# Antibody Fv variants against the Ferrovum UPF0125 protein G3I08_09960

The target is UPF0125 protein G3I08_09960 from Ferrovum: MDVTVVYALPEHQFIRKVRVSDTALIADALAASGVLEKYPDIDWAREAIGVWGRVRSLTTPLRPGDRVEIYRPRQVDPKAQRRSRLKSS

The starting Fv, numbered sequentially along each chain, is: VH: QVQLVQSGAEVKKPGASVKVSCKASGYNFKKSYTNWVRQATGQGLEWMGWMYPGFGLTGYAQKFQGRVTMTRNTSISTAYMELSSLRSEDTAVYYCARFVAAGAFVSDDGTDVWGQGTTVTVSS VL: QSVLTQPPSVSAAPGQKVTISCSGSSSIIGRNSVYWYQQLPGTAPKLLIYSNNKRPSGIPDRFSGSKSGTSATLGITGLQTGDEADYYCGTYDVSEGLTFVFGGGTKLTVL

Predicted starting complex, target first:
């Protein structure tokens, strides 16, 4: 089956369409995409992974056409971050 | 060369644990599933579980859930399978294997790789 | 008891053809690819067929596989005495995470 791996970065996005077996998990799509080699410093314990906007575990089975998304918090303006902390405290 | 080399034979008493090692060479250990399969004398193959070394993920057959633990040391390309609370029915040859199409990974030549097997004998 | 059912044994003379069946449910064989393994006496298993009908490098074309509905078939033509072995089907199951299951095995005797 074919699936797409997406990783949004501040200056560009990583997008790879990969062919995986019919038994593939999210982990397999990540491994097949080359994202692990290109971004070896990703902390998989802290990064949220999802399919079509829903957070899923790495052991979630894939379906044909699935879009696997590596979610990062948007990098925030330091000024905006300070304002947010003051409001919520 | 592509191979899996397992630790030597073990003799255990009921209630003990056993830990079998499986050293991989010649392929990308971190991106390949390592499966564990056992076979009692004169019996069929029984799948126990898989380990995905790069992520440290595992999946166990329901029969072994709670008794089996699969781990790895990626720096030495070695997988481990530990089976606890042993009983006579656990007497078998234990294999590690890289299957050809376990999820995303397909080997370059379309072949699987099996270790030589580790005989575990559980006797009172 | 395996969820994949194989005949316990089959036999034929050298040069003949045999088939080995593997039956399961629609939720297992109907949804997932079937694999076939050969186990020669005293050795580890070896993959013969993957993804229902594909041969690994080095497996001769006299070994073939097919799947229809809830049944899969391994075909062996031009039987040789060296084909005497145990044969297993296997398949993945993704219903509650990824697992794998073997059939009960079939002993092939070449007479």
């Amino acid at each position: 089956m074919d699936v797409t791996v997406v990783y949004a970065l501040p200056e560009h996005q990583f997008i790879r369409k990969v062919r995986v077996s019919d038994t593939a998990l999210i982990a397999d799509a990540l491994a097949a995409s080359g994202v692990l080699e290109k971004y070896p410093d990703i902390d998989w314990a802290r990064e949220a992974i999802g399919v079509w906007g829903r957070v899923r575990s790495l052991t979630t089975p894939l379906r044909p056409g699935d879009r696997v998304e590596i979610y990062r918090p948007r990098q925030v303006d330091p000024k905006a971050q300070r304002r947010s902390r003051l409001k919520s405290s | 060369q592509v191979q899996l080399v397992q630790s030597g034979a073990e003799v255990k008493k009921p209630g003990a644990s056993v830990k079998v090692s499986c050293k991989a060479s010649g392929y990308n250990f971190k991106k390949s599933y390592t499966n564990w399969v056992r076979q009692a004398t004169g019996q069929g193959l029984e799948w126990m579980g898989w380990m995905y070394p790069g992520f440290g993920l595992t999946g166990y057959a329901q029969k072994f859930q709670g008794r089996v633990t699969m781990t790895r040391n990626t720096s030495i390309s070695t997988a481990y399978m530990e089976l606890s609370s042993l009983r006579s029915e656990d007497t078998a040859v234990y294999y590690c294997a890289r299957f050809v199409a376990a999820g995303a990974f397909v080997s370059d030549d379309g072949t699987d790789v099996w270790g030589q097997g580790t005989t575990v004998t559980v006797s009172s | 008891q395996s969820v994949l059912t194989q005949p316990p044994s089959v036999s034929a003379a050298p040069g003949q053809k045999v088939t080995i069946s593997c039956s399961g449910s629609s939720s297992i064989i109907g949804r997932n690819s079937v694999y076939w393994y050969q186990q020669l006496p005293g050795t580890a298993p070896k993959l013969l067929i993957y993804s229902n009908n594909k041969r690994p490098s080095g497996i001769p074309d006299r070994f073939s596989g097919s799947k229809s509905g809830t049944s899969a078939t391994l075909g062996i033509t031009g039987l040789q005495t060296g084909d005497e072995a145990d044969y297993y089907c296997g398949t993945y199951d993704v219903s509650e995470g990824l697992t794998f299951v073997f059939g009960g095995g079939t002993k092939l005797t070449v007479l």

All structures and outcomes are computed predictions, and none is confirmed by experiment.

## Round 1: VH G103N + VL L98F

VH Gly103, in CDR-H3, hydrogen-bonds through its backbone to target Ser21, and VL Leu98, in CDR-L3, rests on target Leu25. With G103N + L98F in place, the target is predicted to be engaged worse than by the starting design, which remains the current lead. The variant cannot be placed reliably. Either larger side chain may crowd the interface.

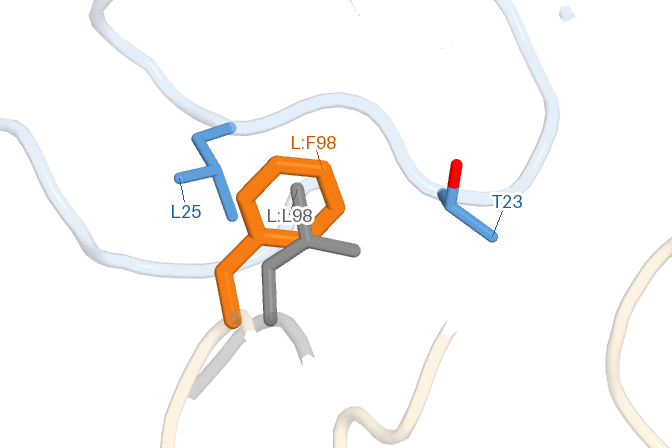
VL L98F near target Thr23 and Leu25, with the old side chain gray, the new one orange and target residues blue. These views use one predicted model apiece and draw its polar contacts as dashes; a bond that most other predictions lack is treated as absent in the text.

## Round 2: VH G54V + F105I

Neither VH Gly54 in CDR-H2 nor VH Phe105 in CDR-H3 contacts the target consistently. As a result of G54V + F105I, predicted affinity rises greatly, and the variant becomes the current lead. Val54 grazes target Leu36, and Ile105 grazes target Ala32. Branched aliphatic groups may suit these nonpolar helix residues, but such faint contacts do not explain the size of the gain.

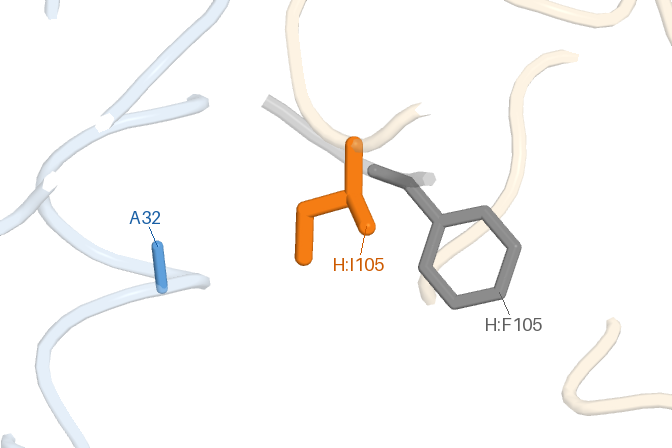
VH F105I beside target Ala32.

## Round 3: VL G97E + L98V

In CDR-L3, VL Gly97 brushes target Thr59 and Pro61, while VL Leu98 lies against target Leu25. Introduced into the current lead, G97E + L98V is a predicted setback for binding and is dropped. Glu97 finds no lasting contact, and Val98 still meets target Leu25. The shorter valine may cover that leucine less well, although its effect is not isolated.

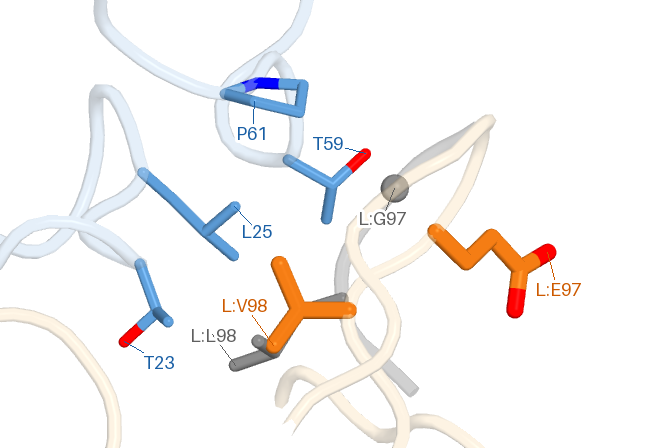
VL G97E + L98V with target Thr23, Leu25, Thr59 and Pro61.

## Round 4: VH F55Y + VH L57K + VL Y92I

In CDR-H2, VH Phe55 sits among target Ala27, Leu30, Leu36, Trp44 and Leu58, and VH Leu57 covers target Leu58 and Thr59. VL Tyr92, in CDR-L3, leans on target Thr23. The prediction for F55Y + L57K + Y92I: a far worse binder, which is not kept. No dependable binding geometry emerges. Bringing a hydroxyl and a charge to a hydrophobic patch is probably costly, and losing the VL ring may contribute.

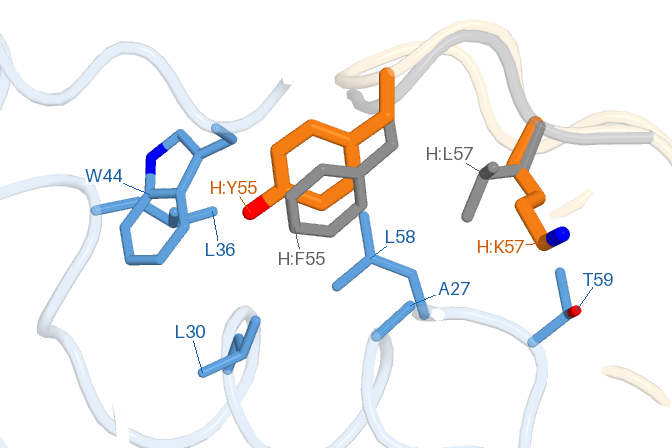
VH F55Y + L57K, overlaid on the current lead's pose, with target Leu30, Leu36, Trp44, Leu58 and Thr59.

## Round 5: VH Y33Q + F55N + G103R

VH Tyr33, in CDR-H1, packs against and hydrogen-bonds to target Asp28. VH Phe55 occupies the hydrophobic patch, and the VH Gly103 backbone bonds to target Ser21, Thr23 and Ala24. The modelled complex bearing Y33Q + F55N + G103R is likely far looser than with the current lead, which stays. Its arrangement is uncertain. Smaller amides probably cannot replace the aromatic packing, and arginine may obstruct the backbone's approach.

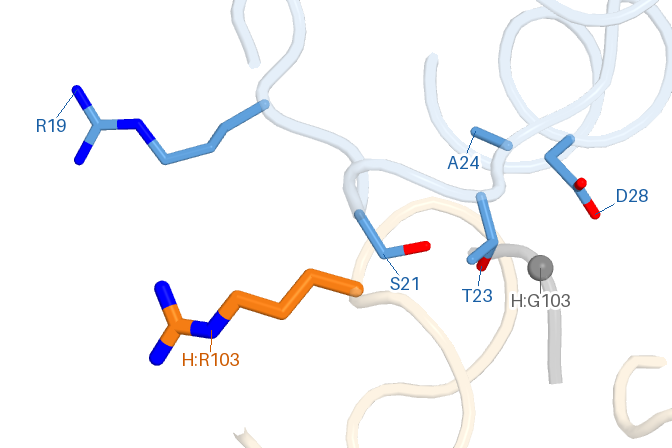
VH G103R, overlaid on the current lead's pose, with target Arg19, Ser21, Thr23, Ala24 and Asp28.

## Round 6: VH Y52I + G103F

VH Tyr52, in CDR-H2, lies over target Ala27 and Asp28 and hydrogen-bonds to the latter, while VH Gly103 holds the target's Ser21 loop. Built from the current lead, the Y52I + G103F variant is predicted to be much the weaker binder and is set aside. Ile52 disengages, and Phe103 only skims target Ser21, Thr23 and Asp28. VH Val54 settles on target Leu36, but VH Trp50 leaves target Leu25 and VH Leu57 leaves target Thr59, suggesting that the Fv shifts.

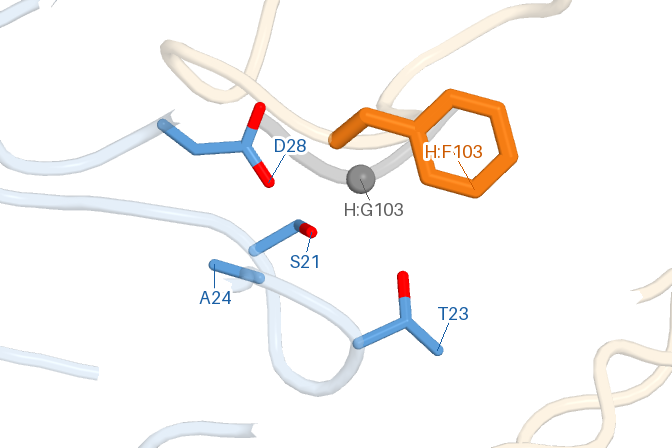
VH G103F with target Ser21, Thr23, Ala24 and Asp28.

## Round 7: VH Y33N + VH G103Y + VL G97I

VH Tyr33 bonds to target Asp28 and VH Gly103 to the target's Ser21 loop, while VL Gly97 grazes target Thr59 and Pro61. With Y33N + G103Y + G97I in place, predicted engagement is far worse than for the current lead, which is retained. Asn33 has no stable partner, Tyr103 lies on target Val20, Asp28 and Ala32, and Ile97 brushes target Thr59. VL Val94 releases target Thr23 and Pro61. The new packing apparently fails to repay the lost hydrogen bonds.

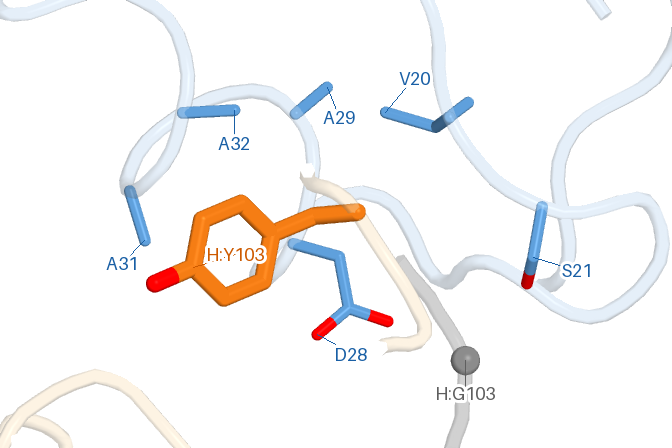
VH G103Y, with the current lead overlaid on the variant's pose, near target Val20, Ser21, Asp28 and Ala32.

## Round 8: VH K31Y + A101G + A102M

VH Lys31, in CDR-H1, forms a salt bridge with target Glu37 and bonds to the target Ala31 backbone. In CDR-H3, VH Ala101 and Ala102 lightly touch target Thr23 and Asp28, respectively. As a result of K31Y + A101G + A102M, predicted affinity is gained, making this the current lead.

Tyr31 rests on target Ala31 and hydrogen-bonds to target Glu37. The Gly101 backbone bonds to target Ser21 and Thr23, which Met102 skims. VH Gly103 and Ile105 now pair backbone to backbone with target Ser21 and Arg19, respectively, while VH Ala104 no longer packs against target Asp28. Closer alignment of CDR-H3 with the target strand may underlie the gain.

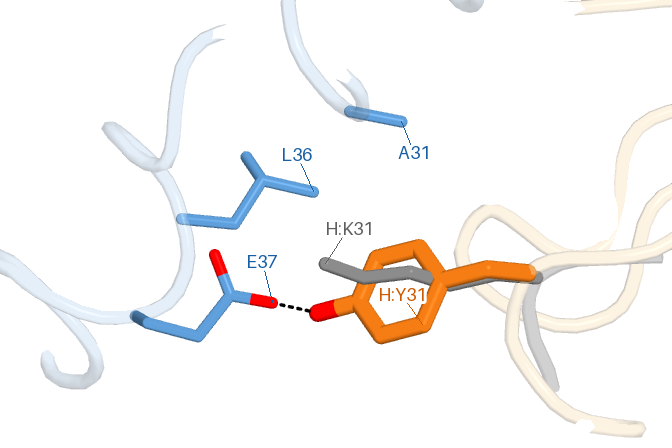
VH K31Y with target Ala31, Leu36 and Glu37.

## Round 9: VH Y52L + I105L

VH Tyr52 contacts target Ala27 and Asp28, and VH Ile105 runs along target Arg19, Val20 and Ser21. Introduced into this binder, Y52L + I105L is predicted to be roughly neutral, leaving the current lead unchanged. Leu52 only grazes the tyrosine's partners, while Leu105 keeps the backbone bond and the packing with target Arg19 and Val20. The Tyr52 hydrogen bond therefore seems dispensable.

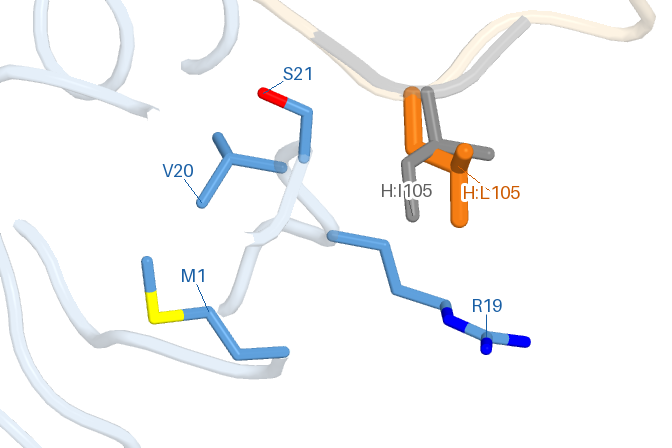
VH I105L with target Met1, Arg19, Val20 and Ser21.

## Round 10: VH Y52K + M102S + I105V

VH Tyr52 bonds to target Asp28, VH Met102 skims target Ser21 and Thr23, and VH Ile105 follows the target strand. The prediction for Y52K + M102S + I105V: a worse binder, not carried forward. Lys52 forms a salt bridge with target Asp28, Ser102 remains peripheral, and Val105 loses its hold. VL Leu98 also leaves target Thr23. The charge pair apparently cannot offset the lost packing.

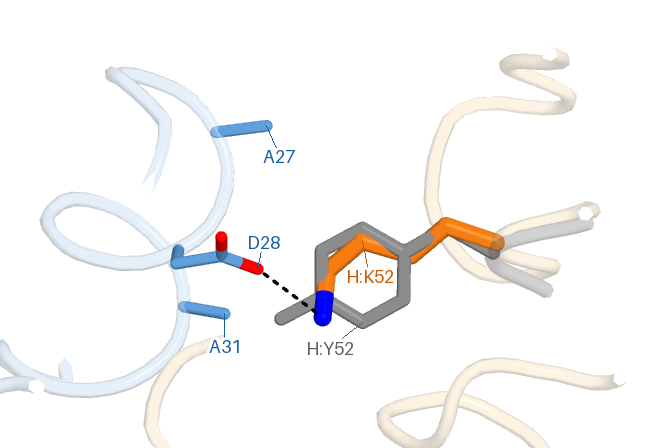
VH Y52K with target Ala27, Asp28 and Ala31.

## Round 11: VH L57Y + M102S

VH Leu57 covers target Leu58 and Thr59, and VH Met102 just reaches target Ser21 and Thr23. The modelled complex bearing L57Y + M102S is likely far looser than with the current lead, which stands. Tyr57 keeps the same partners, but Ser102 has none. VH Ile105 leaves target Arg19 and Val20, as VH Ala104 and Val106 meet target Ala32 and Ser21, respectively. CDR-H3 seems to slip, and either mutation could be responsible.

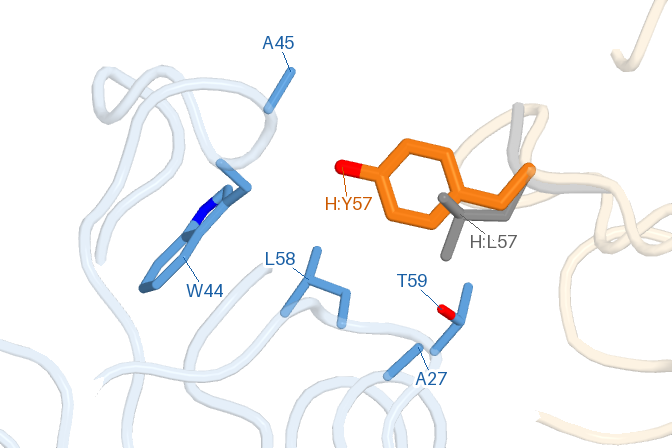
VH L57Y with target Ala27, Trp44, Leu58 and Thr59.

## Round 12: VH Y52K + G103R + I105G

VH Tyr52 engages target Asp28, while VH Gly103 and Ile105 pair with the target backbone. Built from the current lead, the Y52K + G103R + I105G variant is expected to bind far more weakly and is discarded. Lys52 again bridges to target Asp28, but Arg103 makes no consistent contact and Gly105 only faint ones. Losing the CDR-H3 pairing and packing together is the likely cause.

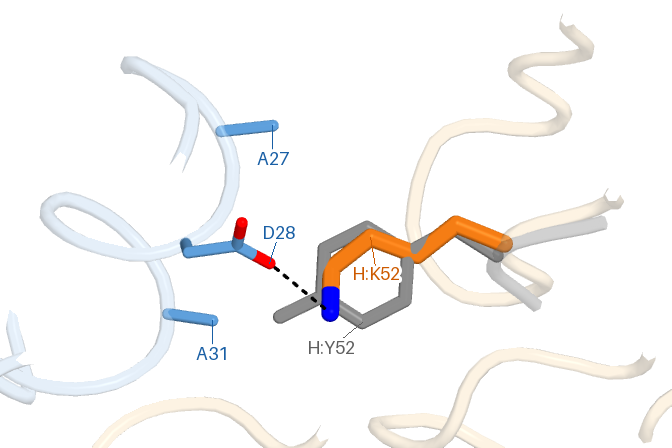
VH Y52K beside target Ala27, Asp28 and Ala31.

## Round 13: VH Y31K + VH V106E + VL I29L

VH Tyr31 contacts target Ala31 and Glu37, whereas VH Val106 in CDR-H3 and VL Ile29 in CDR-L1 have no regular target partner. With Y31K + V106E + I29L in place, the target is predicted to be engaged about as well as by the current lead, which is kept. Lys31 restores its salt bridge and hydrogen bond, and the other two positions stay unengaged. This suggests that the round 8 gain owes more to CDR-H3 than to VH Tyr31.

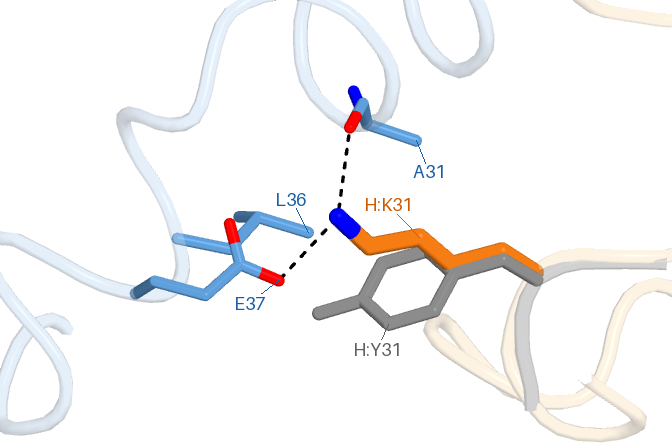
VH Y31K with target Ala31, Leu36 and Glu37.

## Round 14: VH Y52L + G103E + A104T

VH Tyr52 bonds to target Asp28 and VH Gly103 to target Ser21, while VH Ala104 brushes target Arg19 through Ser21 and Ala32. As a result of Y52L + G103E + A104T, predicted affinity falls, and the current lead stays. Leu52 and Glu103 make only glancing contacts, and Thr104 meets target Asp28 and Ala31. VH Val106 replaces VH Ile105 against target Val20, and the bond to target Arg19 disappears. Since Y52L is tolerated in round 9, the CDR-H3 mutations are the likelier cause.

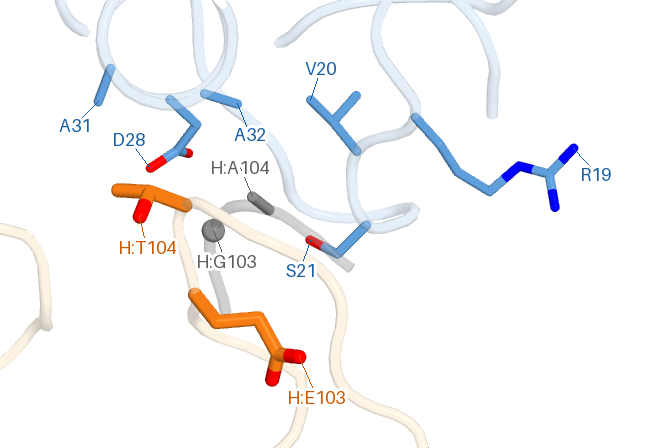
VH G103E + A104T with target Arg19, Val20, Ser21, Asp28 and Ala31.

## Round 15: VH Y52M + VH G101N + VL G97E

VH Tyr52 covers target Ala27 and Asp28, VH Gly101 bonds to target Ser21 and Thr23, and VL Gly97 grazes target Thr59 and Pro61. Introduced into the current lead, Y52M + G101N + G97E is about neutral for predicted binding and is not adopted. Met52 preserves the packing, Asn101 keeps the backbone bonds, and Glu97 skims target Pro61. VH Ile105 loses its bond to target Arg19, so that bond alone appears inessential.

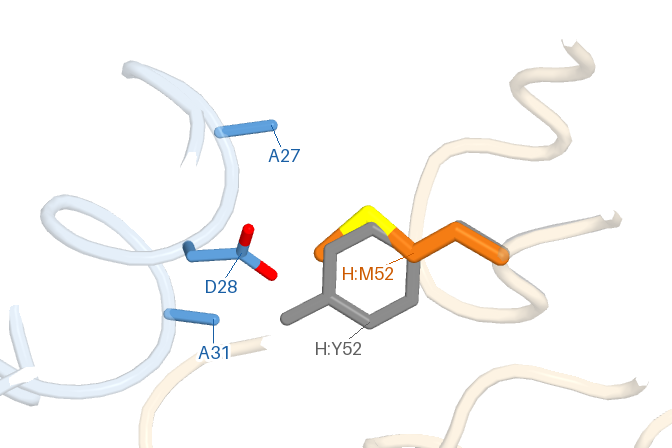
VH Y52M with target Ala27, Asp28 and Ala31.

## VH K31Y + G54V + A101G + A102M + F105I

The best design combines rounds 2 and 8 and is predicted to bind far better than the start, through a confidently modelled interface: VH: QVQLVQSGAEVKKPGASVKVSCKASGYNFKYSYTNWVRQATGQGLEWMGWMYPVFGLTGYAQKFQGRVTMTRNTSISTAYMELSSLRSEDTAVYYCARFVGMGAIVSDDGTDVWGQGTTVTVSS VL: QSVLTQPPSVSAAPGQKVTISCSGSSSIIGRNSVYWYQQLPGTAPKLLIYSNNKRPSGIPDRFSGSKSGTSATLGITGLQTGDEADYYCGTYDVSEGLTFVFGGGTKLTVL

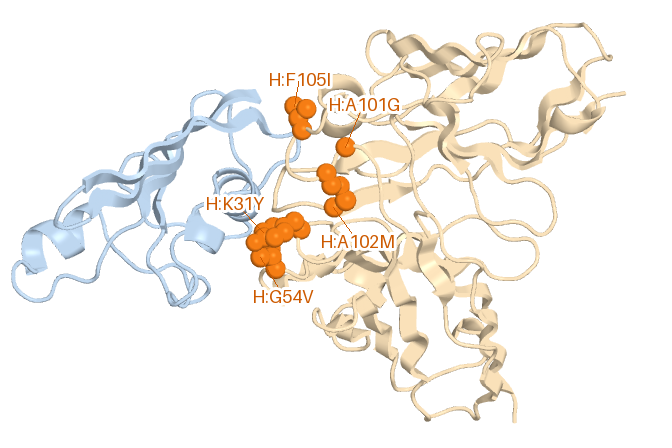
The final complex, with the target pale blue, the binder pale orange and side chains that differ from the start as orange spheres.

The predictions favor nonpolar side chains on the target's hydrophobic surfaces: VH Phe55 and Leu57 around target Trp44 and Leu58, VH Val54 near target Leu36, and VH Trp50 and VL Leu98 on target Leu25. VH Tyr33 supplies a ring and a hydrogen bond to target Asp28, while VL Tyr92 and Val94 cover target Thr23. Along target Arg19 to Thr23, they favor a close CDR-H3 backbone, with glycine at VH 103, isoleucine or leucine at VH 105, and possibly methionine at VH 102. VH 31 appears to accept tyrosine or lysine, VH 52 tyrosine, leucine or methionine, and VH 101 glycine or asparagine.

The predictions disfavor every variant that replaces VH Gly103, removes the VH Tyr33 ring, adds polarity at VH 55 or 57, shrinks VH Met102 or Ile105, or replaces VL Leu98. Because these mutations always come in combination, each positional preference remains an inference.